Biochemist: The target is a metal-dependent HD superfamily phosphohydrolase from Dysgonomonas, possibly a single domain of it: MLKQLFTELVSNYSADNKLSVRLWNEIEINYRDAGRYYHDLNHIRKMYDELSQVKDQTEDWDAMLFALFYHDIIYHTKRMDNESESALLAAKRLNEIQHFQKDRINRCSVHILATKGHHKSLDNDTNLFIDADLSILGSESDVYKQYIKDIRREYFIYSDKEYAYGRKKALSNFLNMKQIFKTPHFLSRYEDQARKNIQEELDLLAV

The starting binder is a nanobody, numbered sequentially along its chain: EVQLVESGGGVVQPGGSLRLSCVASRINIEDSLIAWYRQTPGNQRDWLATILFFGIAFYADSVKGRFTVSRDNAKNTVYLQMNSLRPEDTALYYCRDDLDSYWGQGTLVTVSS

Modelled complex:
């Protein structure tokens, strides 16, 4: 249960039950917003499951979890600054948690910002975070096809031509990377299937 | 009360540079999130850059590579270094304390072609 996970996480750093409830309500309202078909609480749960498999490789697990809950909290399909807005909101809200140190808050914001471009970082925790965020790309074909539909639905405001242009560009950027996934666990598990899924989608968009 | 005072605006030719300053009082900038915004007439304020705790900074795509934010803790001042200025950079520039939601008064930058 994501609510329980988050409220227990906050309780490690603050005894203020009203704070943990208020922060969770803000998270829940945003991820349940109308128009979120992929970037909802199911995405958070799936990404949590992926990160949990590599928990023993993380330096700061609690910072990873805070970053997880906040990384898509601001999501508007016409905006180019969602990751920056999410990182800023995370920093503001985590600063309200009395005993969560500011250097760890900064680390959360860096994880969130990295989800804009998914480029390799010097911070291994950041690499694990962005790999988990991209794991959907390496999913089985039926799961990937549903993800494609969900993303198209979120971008309903764009015509098919506009959407295809932007989607082709984003997918091509991933294929041009030497490695889509930066860390051994995600690379070995997802890289080959991700490249297949992306190429198949690009072939459909070219027609 | 918290006070943020911007300075360093002026008129510059395209391709030129300016450095804006944001002097804070009644807060320590080390303990806050200070951001730069700009506003053209008839438009909302656009976020440009934020400096996080301990000096990590990030930028809007429109200014990345051209603008740099920095700070001097001893002077309680945040700077915006603007290079390769373009006519579309003409705006009123604000700094903001994002934690307390307090705005400065703004400084005007004009890039004349």
């Amino acid at each position: 249960m994501l609510k329980q996970l988050f409220t227990e996480l906050v309780s490690n750093y603050s005894a203020d039950n009203k704070l943990s409830v208020r922060l969770w309500n803000e998270i829940e309202i945003n991820y349940r917003d109308a128009g979120r078909y992929y970037h909802d609480l199911n995405h958070i749960r799936k990404m949590y499951d992926e990160l949990s498999q590599v928990k023993d490789q993380t330096e700061d697990w609690d910072a990873m979890l805070f970053a997880l809950f906040y990384h898509d909290i601001i999501y508007h399909t016409k905006r180019m600054d969602n990751e920056s807005e999410s990182a800023l909101l995370a920093a503001k809200r985590l600063n309200e948690i009395q005993h969560f140190q500011k250097d760890r808050i900064n680390r959360c914001s860096v994880h969130i910002l990295a989800t804009k471009g998914h480029h390799k970082s010097l911070d291994n925790d950041t690499n694990l975070f962005i790999d988990a965020d991209l794991s959907i790309l390496g999913s089985e074909s039926d799961v990937y096809k549903q993800y494609i539909k969900d993303i198209r639905r979120e971008y309903f405001i764009y015509s098919d031509k506009e959407y295809a242009y932007g989607r082709k560009k984003a997918l091509s950027n991933f294929l041009n990377m030497k490695q889509i996934f930066k860390t051994p666990h995600f690379l070995s598990r997802y890289e080959d299937q991700a490249r297949k899924n992306i190429q198949e989608e690009l072939d459909l968009l070219a027609v | 009360e918290v006070q943020l005072v911007e300075s360093g605006g002026g008129v510059v030719q395209p391709g030129g540079s300016l450095r804006l300053s944001c002097v804070a009082s009644r807060i320590n900038i080390e303990d806050s999130l200070i951001a730069w915004y700009r506003q053209t007439p008839g438009n909302q304020r656009d976020w440009l850059a934020t400096i996080l705790f301990f000096g990590i900074a990030f930028y809007a795509d429109s200014v990345k590579g051209r603008f740099t934010v920095s700070r001097d803790n001893a002077k309680n001042t945040v700077y915006l270094q603007m290079n390769s200025l373009r006519p579309e950079d003409t705006a009123l520039y604000y700094c903001r304390d994002d934690l307390d939601s307090y705005w400065g008064q703004g400084t005007l930058v004009t890039v004349s072609s």

Where does it sit?

Structural biologist: On a mostly helical surface that includes the target's Glu85, Leu88, Leu89, Ala91, Lys92 and Asn95, and a second stretch from Lys102 to Leu113. The nanobody meets it with its CDR loops and some framework residues. Every structure and outcome here is computed, with designs judged at the predicted interface, and none is measured.

Biochemist: What does F53L do, in CDR2?

Structural biologist: It gives a poorer predicted binder. Phe53 lies against the target's Lys102, Ile105 and Asn106, and makes a backbone hydrogen bond with Asn106. With leucine, the complex cannot be modelled reliably. Perhaps the smaller side chain covers too little of that surface. The starting design remains the current lead.

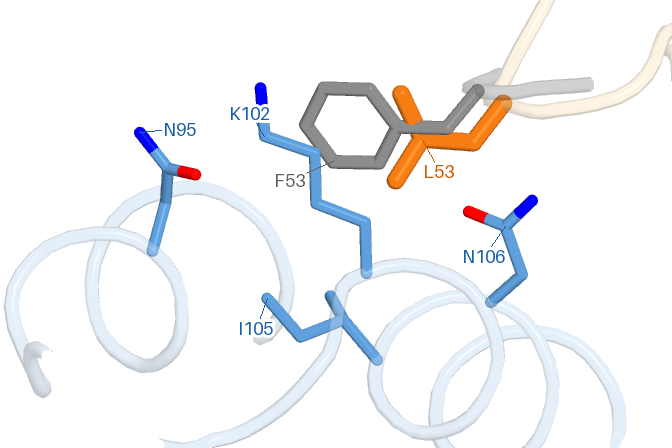
F53L overlaid on the starting pose, with the old side chain gray, the new one orange, and target residues Asn95, Lys102, Ile105 and Asn106 blue. Dashes in these pictures mark polar contacts in a single prediction; the text follows the consensus of the predictions, so the two can differ.

Biochemist: And D98Y, in CDR3?

Structural biologist: Predicted binding is stronger, and this mutant becomes the current lead. Asp98 only grazes the target's Leu88 and Lys92, whereas tyrosine rests against Leu88, Leu89 and Lys92. A broad ring probably suits those leucines and the lysine's hydrocarbon stem better than a short acid does.

The nanobody also repositions. Its Tyr37 gains a hydrogen bond, and its Arg96 a salt bridge, to the target's Glu85. Meanwhile its Phe58 leaves Ser84 and Leu88, and its Asp61 loses a salt bridge to Lys116.

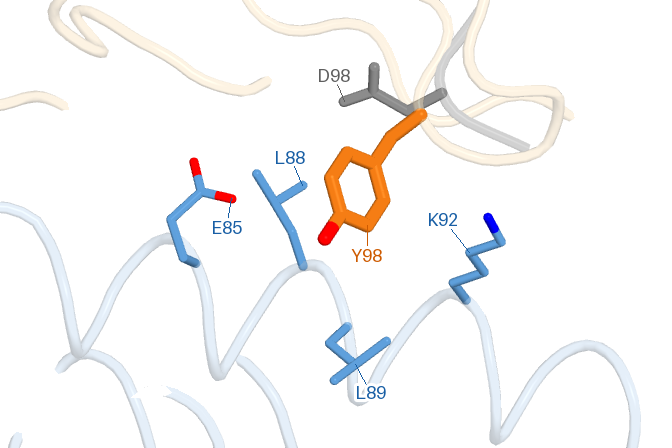
D98Y with target residues Glu85, Leu88, Leu89 and Lys92.

Biochemist: What about N28T, in CDR1?

Structural biologist: Predicted binding is essentially unchanged, so the current lead keeps Asn28. Neither side chain has a lasting contact with the target. Elsewhere, the binder's Leu33 reaches Leu88 and Tyr98 hydrogen bonds to the Leu89 backbone, without evident benefit.

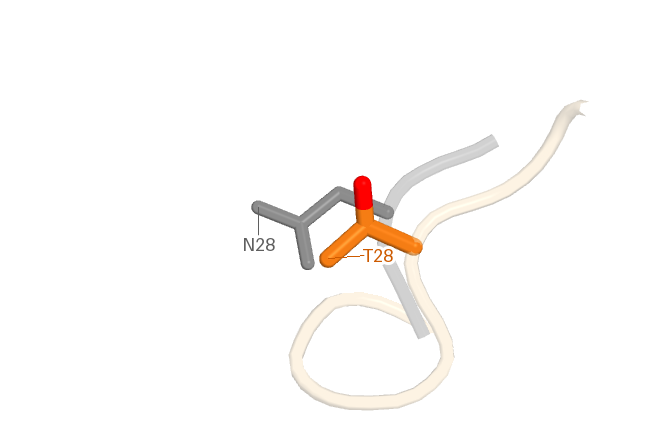
N28T, with no target residue near enough to draw.

Biochemist: How does L33E fare, in the same loop?

Structural biologist: It is a far poorer predicted binder and is set aside. Leu33 touches the target's Ala91, and with glutamate no dependable placement emerges. An alanine methyl offers nothing to a charge, so the likely cost is taking a carboxylate out of water without a partner.

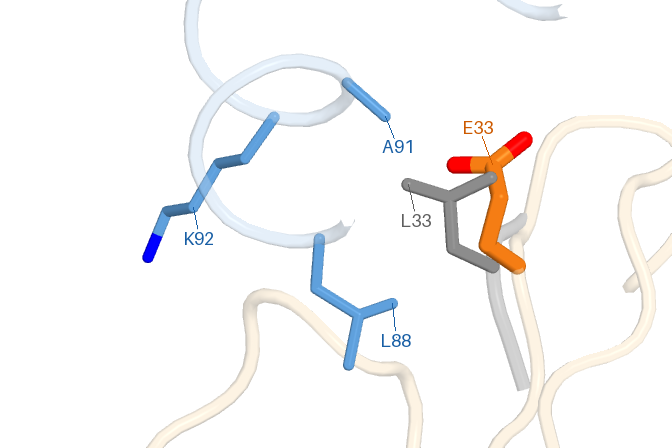
L33E overlaid on the lead's pose, near target residues Leu88, Ala91 and Lys92.

Biochemist: What happens with Y98F?

Structural biologist: It is about as good a predicted binder as the current lead, which keeps tyrosine. Phenylalanine stays against the target's Leu88 but gives up Leu89 and Lys92. That suggests the ring on Leu88 does most of the work and the hydroxyl is dispensable.

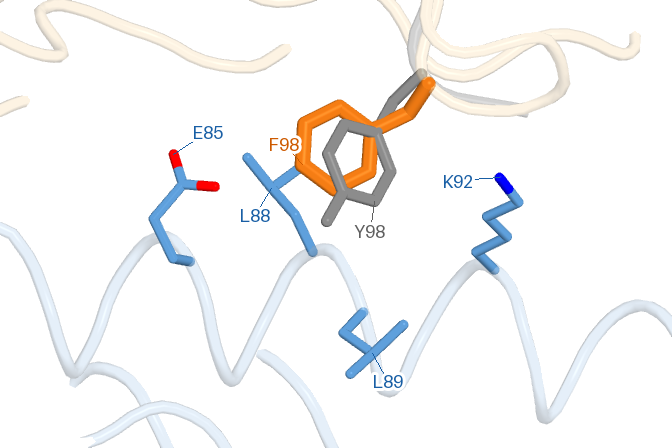
Y98F with target residues Glu85, Leu88, Leu89 and Lys92.

Biochemist: And Y98L?

Structural biologist: Predicted binding is much weaker, so tyrosine stays. Its contacts with the target's Leu88, Leu89 and Lys92 give way to a complex whose arrangement is uncertain. Being hydrophobic seems insufficient here, as branched leucine lacks a ring's reach and flat face.

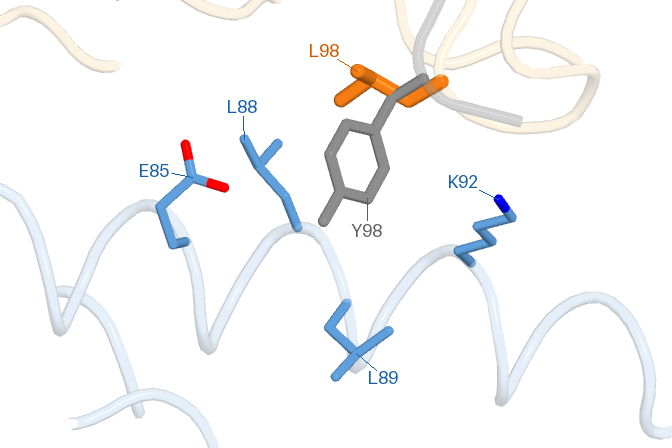
Y98L with target residues Glu85, Leu88, Leu89 and Lys92.

Biochemist: What does F54E do, in CDR2?

Structural biologist: This mutant is a poorer predicted binder and is not kept. Phe54 lies against the target's Lys102 and Asp103, while glutamate touches only Asp103. No salt bridge to the lysine appears, so the substitution probably trades nonpolar contact for an awkward meeting of acids.

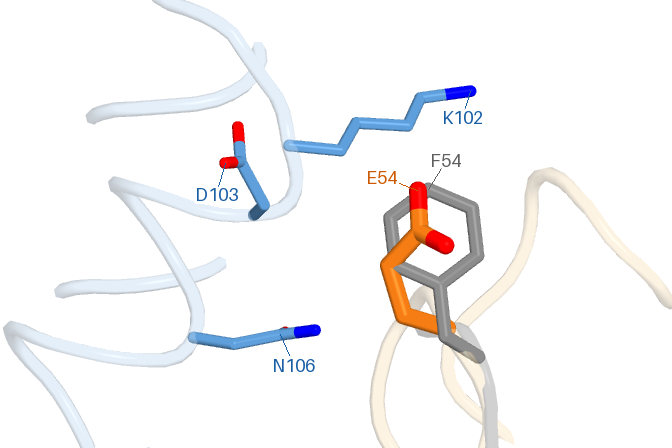
F54E with target residues Lys102, Asp103 and Asn106.

Biochemist: And next door, F53W?

Structural biologist: Predicted binding stays about level, and the current lead retains Phe53. Tryptophan keeps the target's Lys102 and Ile105 and the backbone hydrogen bond with Asn106. It loses the packing against Asn106 but reaches Ala91 and Asn95. Given the leucine result, this position appears to favor an aromatic ring, with room for a larger one.

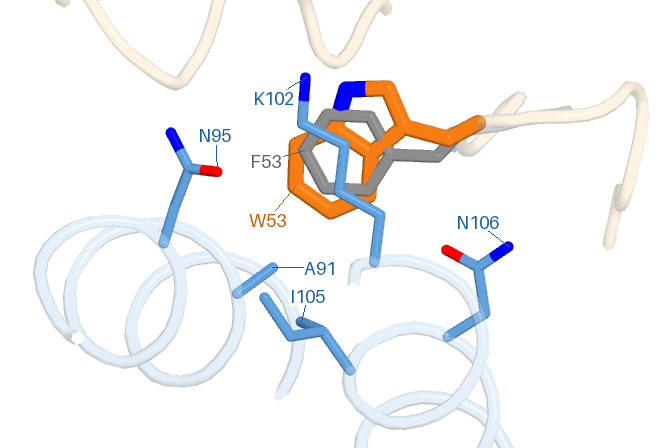
F53W with target residues Ala91, Asn95, Lys102, Ile105 and Asn106.

Biochemist: How about Y98Q?

Structural biologist: Predicted binding is weaker, and the current lead stands. Glutamine only brushes the target's Leu88 and Lys92, much as the original aspartate does. The binder's Tyr37 and Arg96 also lose their bonds to Glu85. The ring may therefore help hold the nanobody where those polar contacts can form.

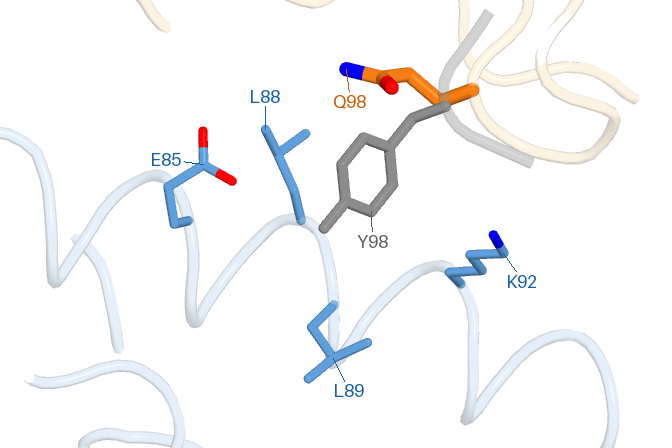
Y98Q with target residues Glu85, Leu88, Leu89 and Lys92.

Biochemist: What comes of I56L/F58I, both in CDR2?

Structural biologist: A far better predicted binder, which becomes the current lead. Ile56 hardly reaches the target's Asn106, but leucine settles against it. Phe58 touches Val110 and Leu113, while isoleucine keeps just Leu113. Elsewhere, the binder's Phe53 gains Asn95, Leu99 makes a backbone hydrogen bond with Lys92, and Asp31 loses its salt bridge to Lys102.

The reshaped side chains may let the loop sit more snugly, though the contacts hardly explain so large a gain. Since the substitutions come together, neither can take the credit alone.

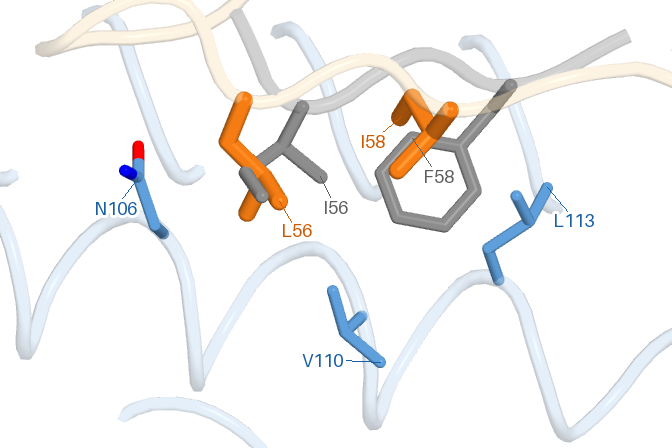
I56L/F58I with target residues Asn106, Val110 and Leu113.

Biochemist: What about L52S, also in CDR2?

Structural biologist: Predicted binding is far weaker, so Leu52 stays. Leucine rests on the target's Asn106, whereas serine merely skims Val110 and Leu113 as the nanobody moves. The binder's Leu33 loses Ala91, Trp47 loses Leu113, and Thr50 swaps Leu88 for Leu113. New contacts from Leu56 to Val110 and Tyr98 to Ala91 do not compensate. Leucine's bulk may be what seats this loop.

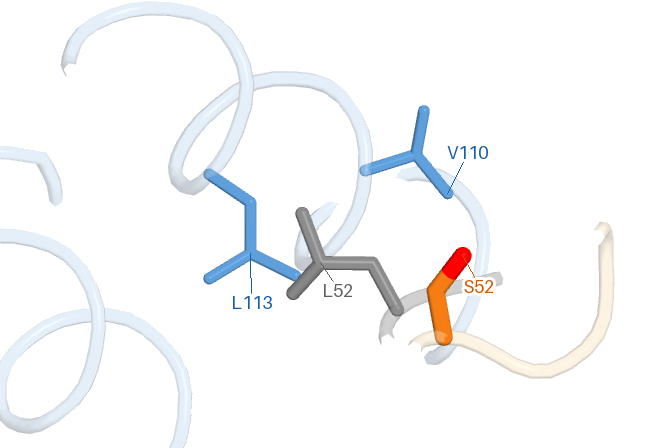
L52S with target residues Val110 and Leu113, the earlier binder overlaid on the mutant's pose.

Biochemist: And F53S/F54E?

Structural biologist: The pair makes a much poorer predicted binder and is dropped. In the current lead, these rings cover the target's Asn95, Lys102, Asp103, Ile105 and Asn106. Without them, the prediction settles on no trustworthy arrangement, plausibly because so much nonpolar surface is gone. F54E is unfavorable by itself in an earlier lead, but serine's share is not isolated.

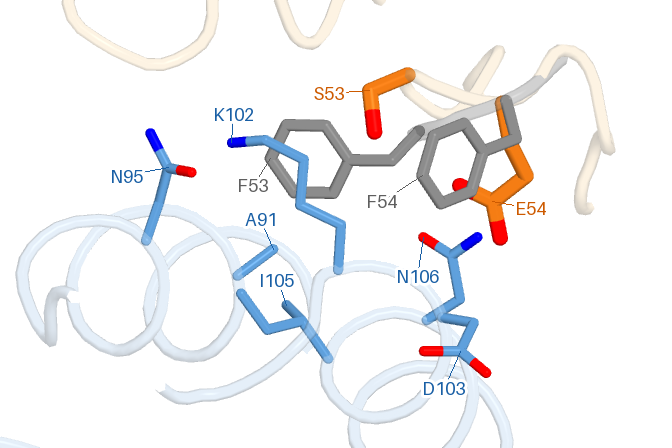
F53S/F54E overlaid on the lead's pose, near target residues Ala91, Asn95, Lys102, Asp103, Ile105 and Asn106.

Biochemist: What does Y98E do?

Structural biologist: It weakens predicted binding, so tyrosine is retained. Glutamate forms a salt bridge with the target's Lys92 but abandons Leu88 and Leu89, and the nanobody sits differently. Its Tyr37 loses Glu85, Trp47 moves from Leu113 to Leu88, Leu52 moves from Asn106 to Ala91, and Leu33 picks up Lys92. The charge pair apparently cannot replace the ring's packing.

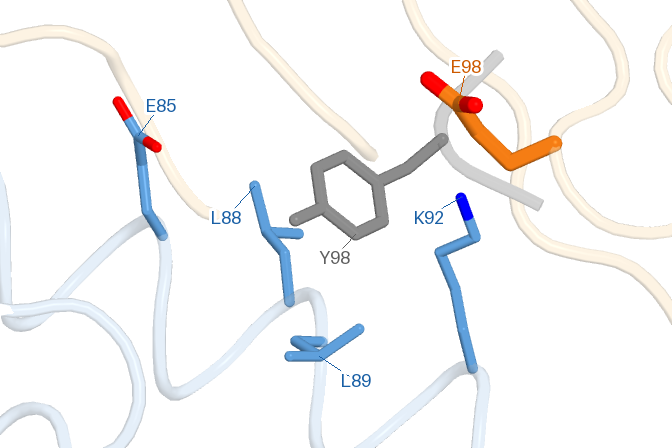
Y98E with target residues Glu85, Leu88, Leu89 and Lys92.

Biochemist: And F54L?

Structural biologist: This is a better predicted binder and becomes the current lead. Leucine touches the target's Lys102 and Asp103, just as phenylalanine does. Nearby, the binder's Leu52 gains Ser109, while Phe53 gains Ala91 and stops packing against Asn106. A smaller side chain that is still nonpolar, unlike glutamate, may give its neighbors room to settle.

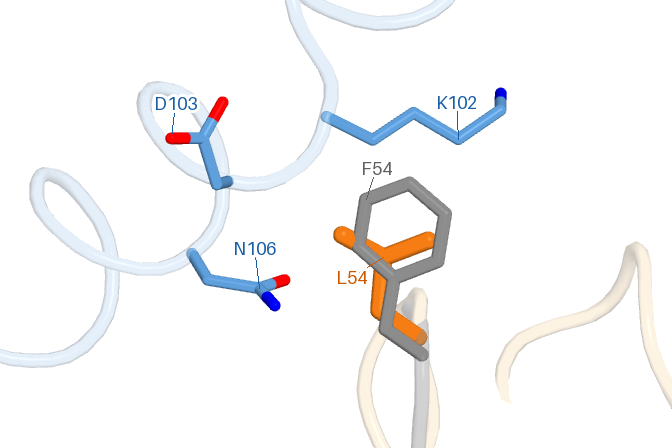
F54L with target residues Lys102, Asp103 and Asn106.

Biochemist: How does L52R fare?

Structural biologist: Predicted binding is much weaker, and leucine is kept. Leu52 fits against the target's Asn106 and Ser109, but with arginine there is no credible model of the complex. A long, charged side chain may be hard to accommodate there. Together with serine, it points to a need for moderate, nonpolar bulk.

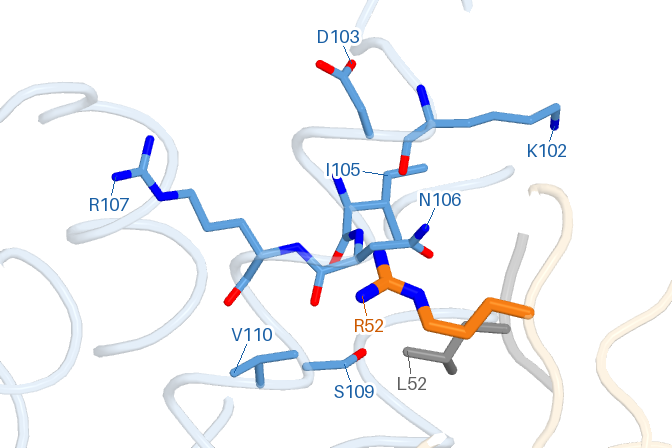
L52R overlaid on the lead's pose, near target residues including Lys102, Asn106, Arg107, Ser109 and Val110.

Biochemist: Which design comes out best overall?

Structural biologist: The one carrying F54L/I56L/F58I/D98Y. It is a far better predicted binder than the starting nanobody, and its interface is modelled with confidence. Its sequence is: EVQLVESGGGVVQPGGSLRLSCVASRINIEDSLIAWYRQTPGNQRDWLATILFLGLAIYADSVKGRFTVSRDNAKNTVYLQMNSLRPEDTALYYCRDYLDSYWGQGTLVTVSS

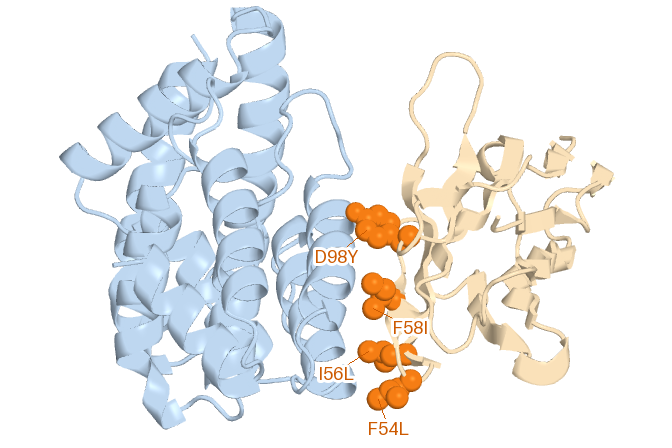
The final complex, with the target pale blue, the binder pale orange, and side chains that differ from the start as orange spheres.

Biochemist: So what does this target want from a binder?

Structural biologist: The predictions favor nonpolar side chains of the right shape along its helices. Binder position 98 wants an aromatic ring, tyrosine or phenylalanine, against the target's Leu88. Position 53 wants phenylalanine or tryptophan by Lys102 and Ile105. Leucine is favored at 33 against Ala91, at 52 against Asn106 and Ser109, and at 54 beside Lys102 and Asp103. Leu56 and Ile58 are favored as a pair, facing Asn106 and Leu113. Polar contacts accompany this packing, notably from the binder's Tyr37 and Arg96 to the target's Glu85.

The predictions argue against acids at 33, 54 and 98, even with a target lysine nearby, and against glutamine at 98 or serine or arginine at 52. They also disfavor replacing the ring at 53 or 98 with leucine, although that same substitution helps at 54.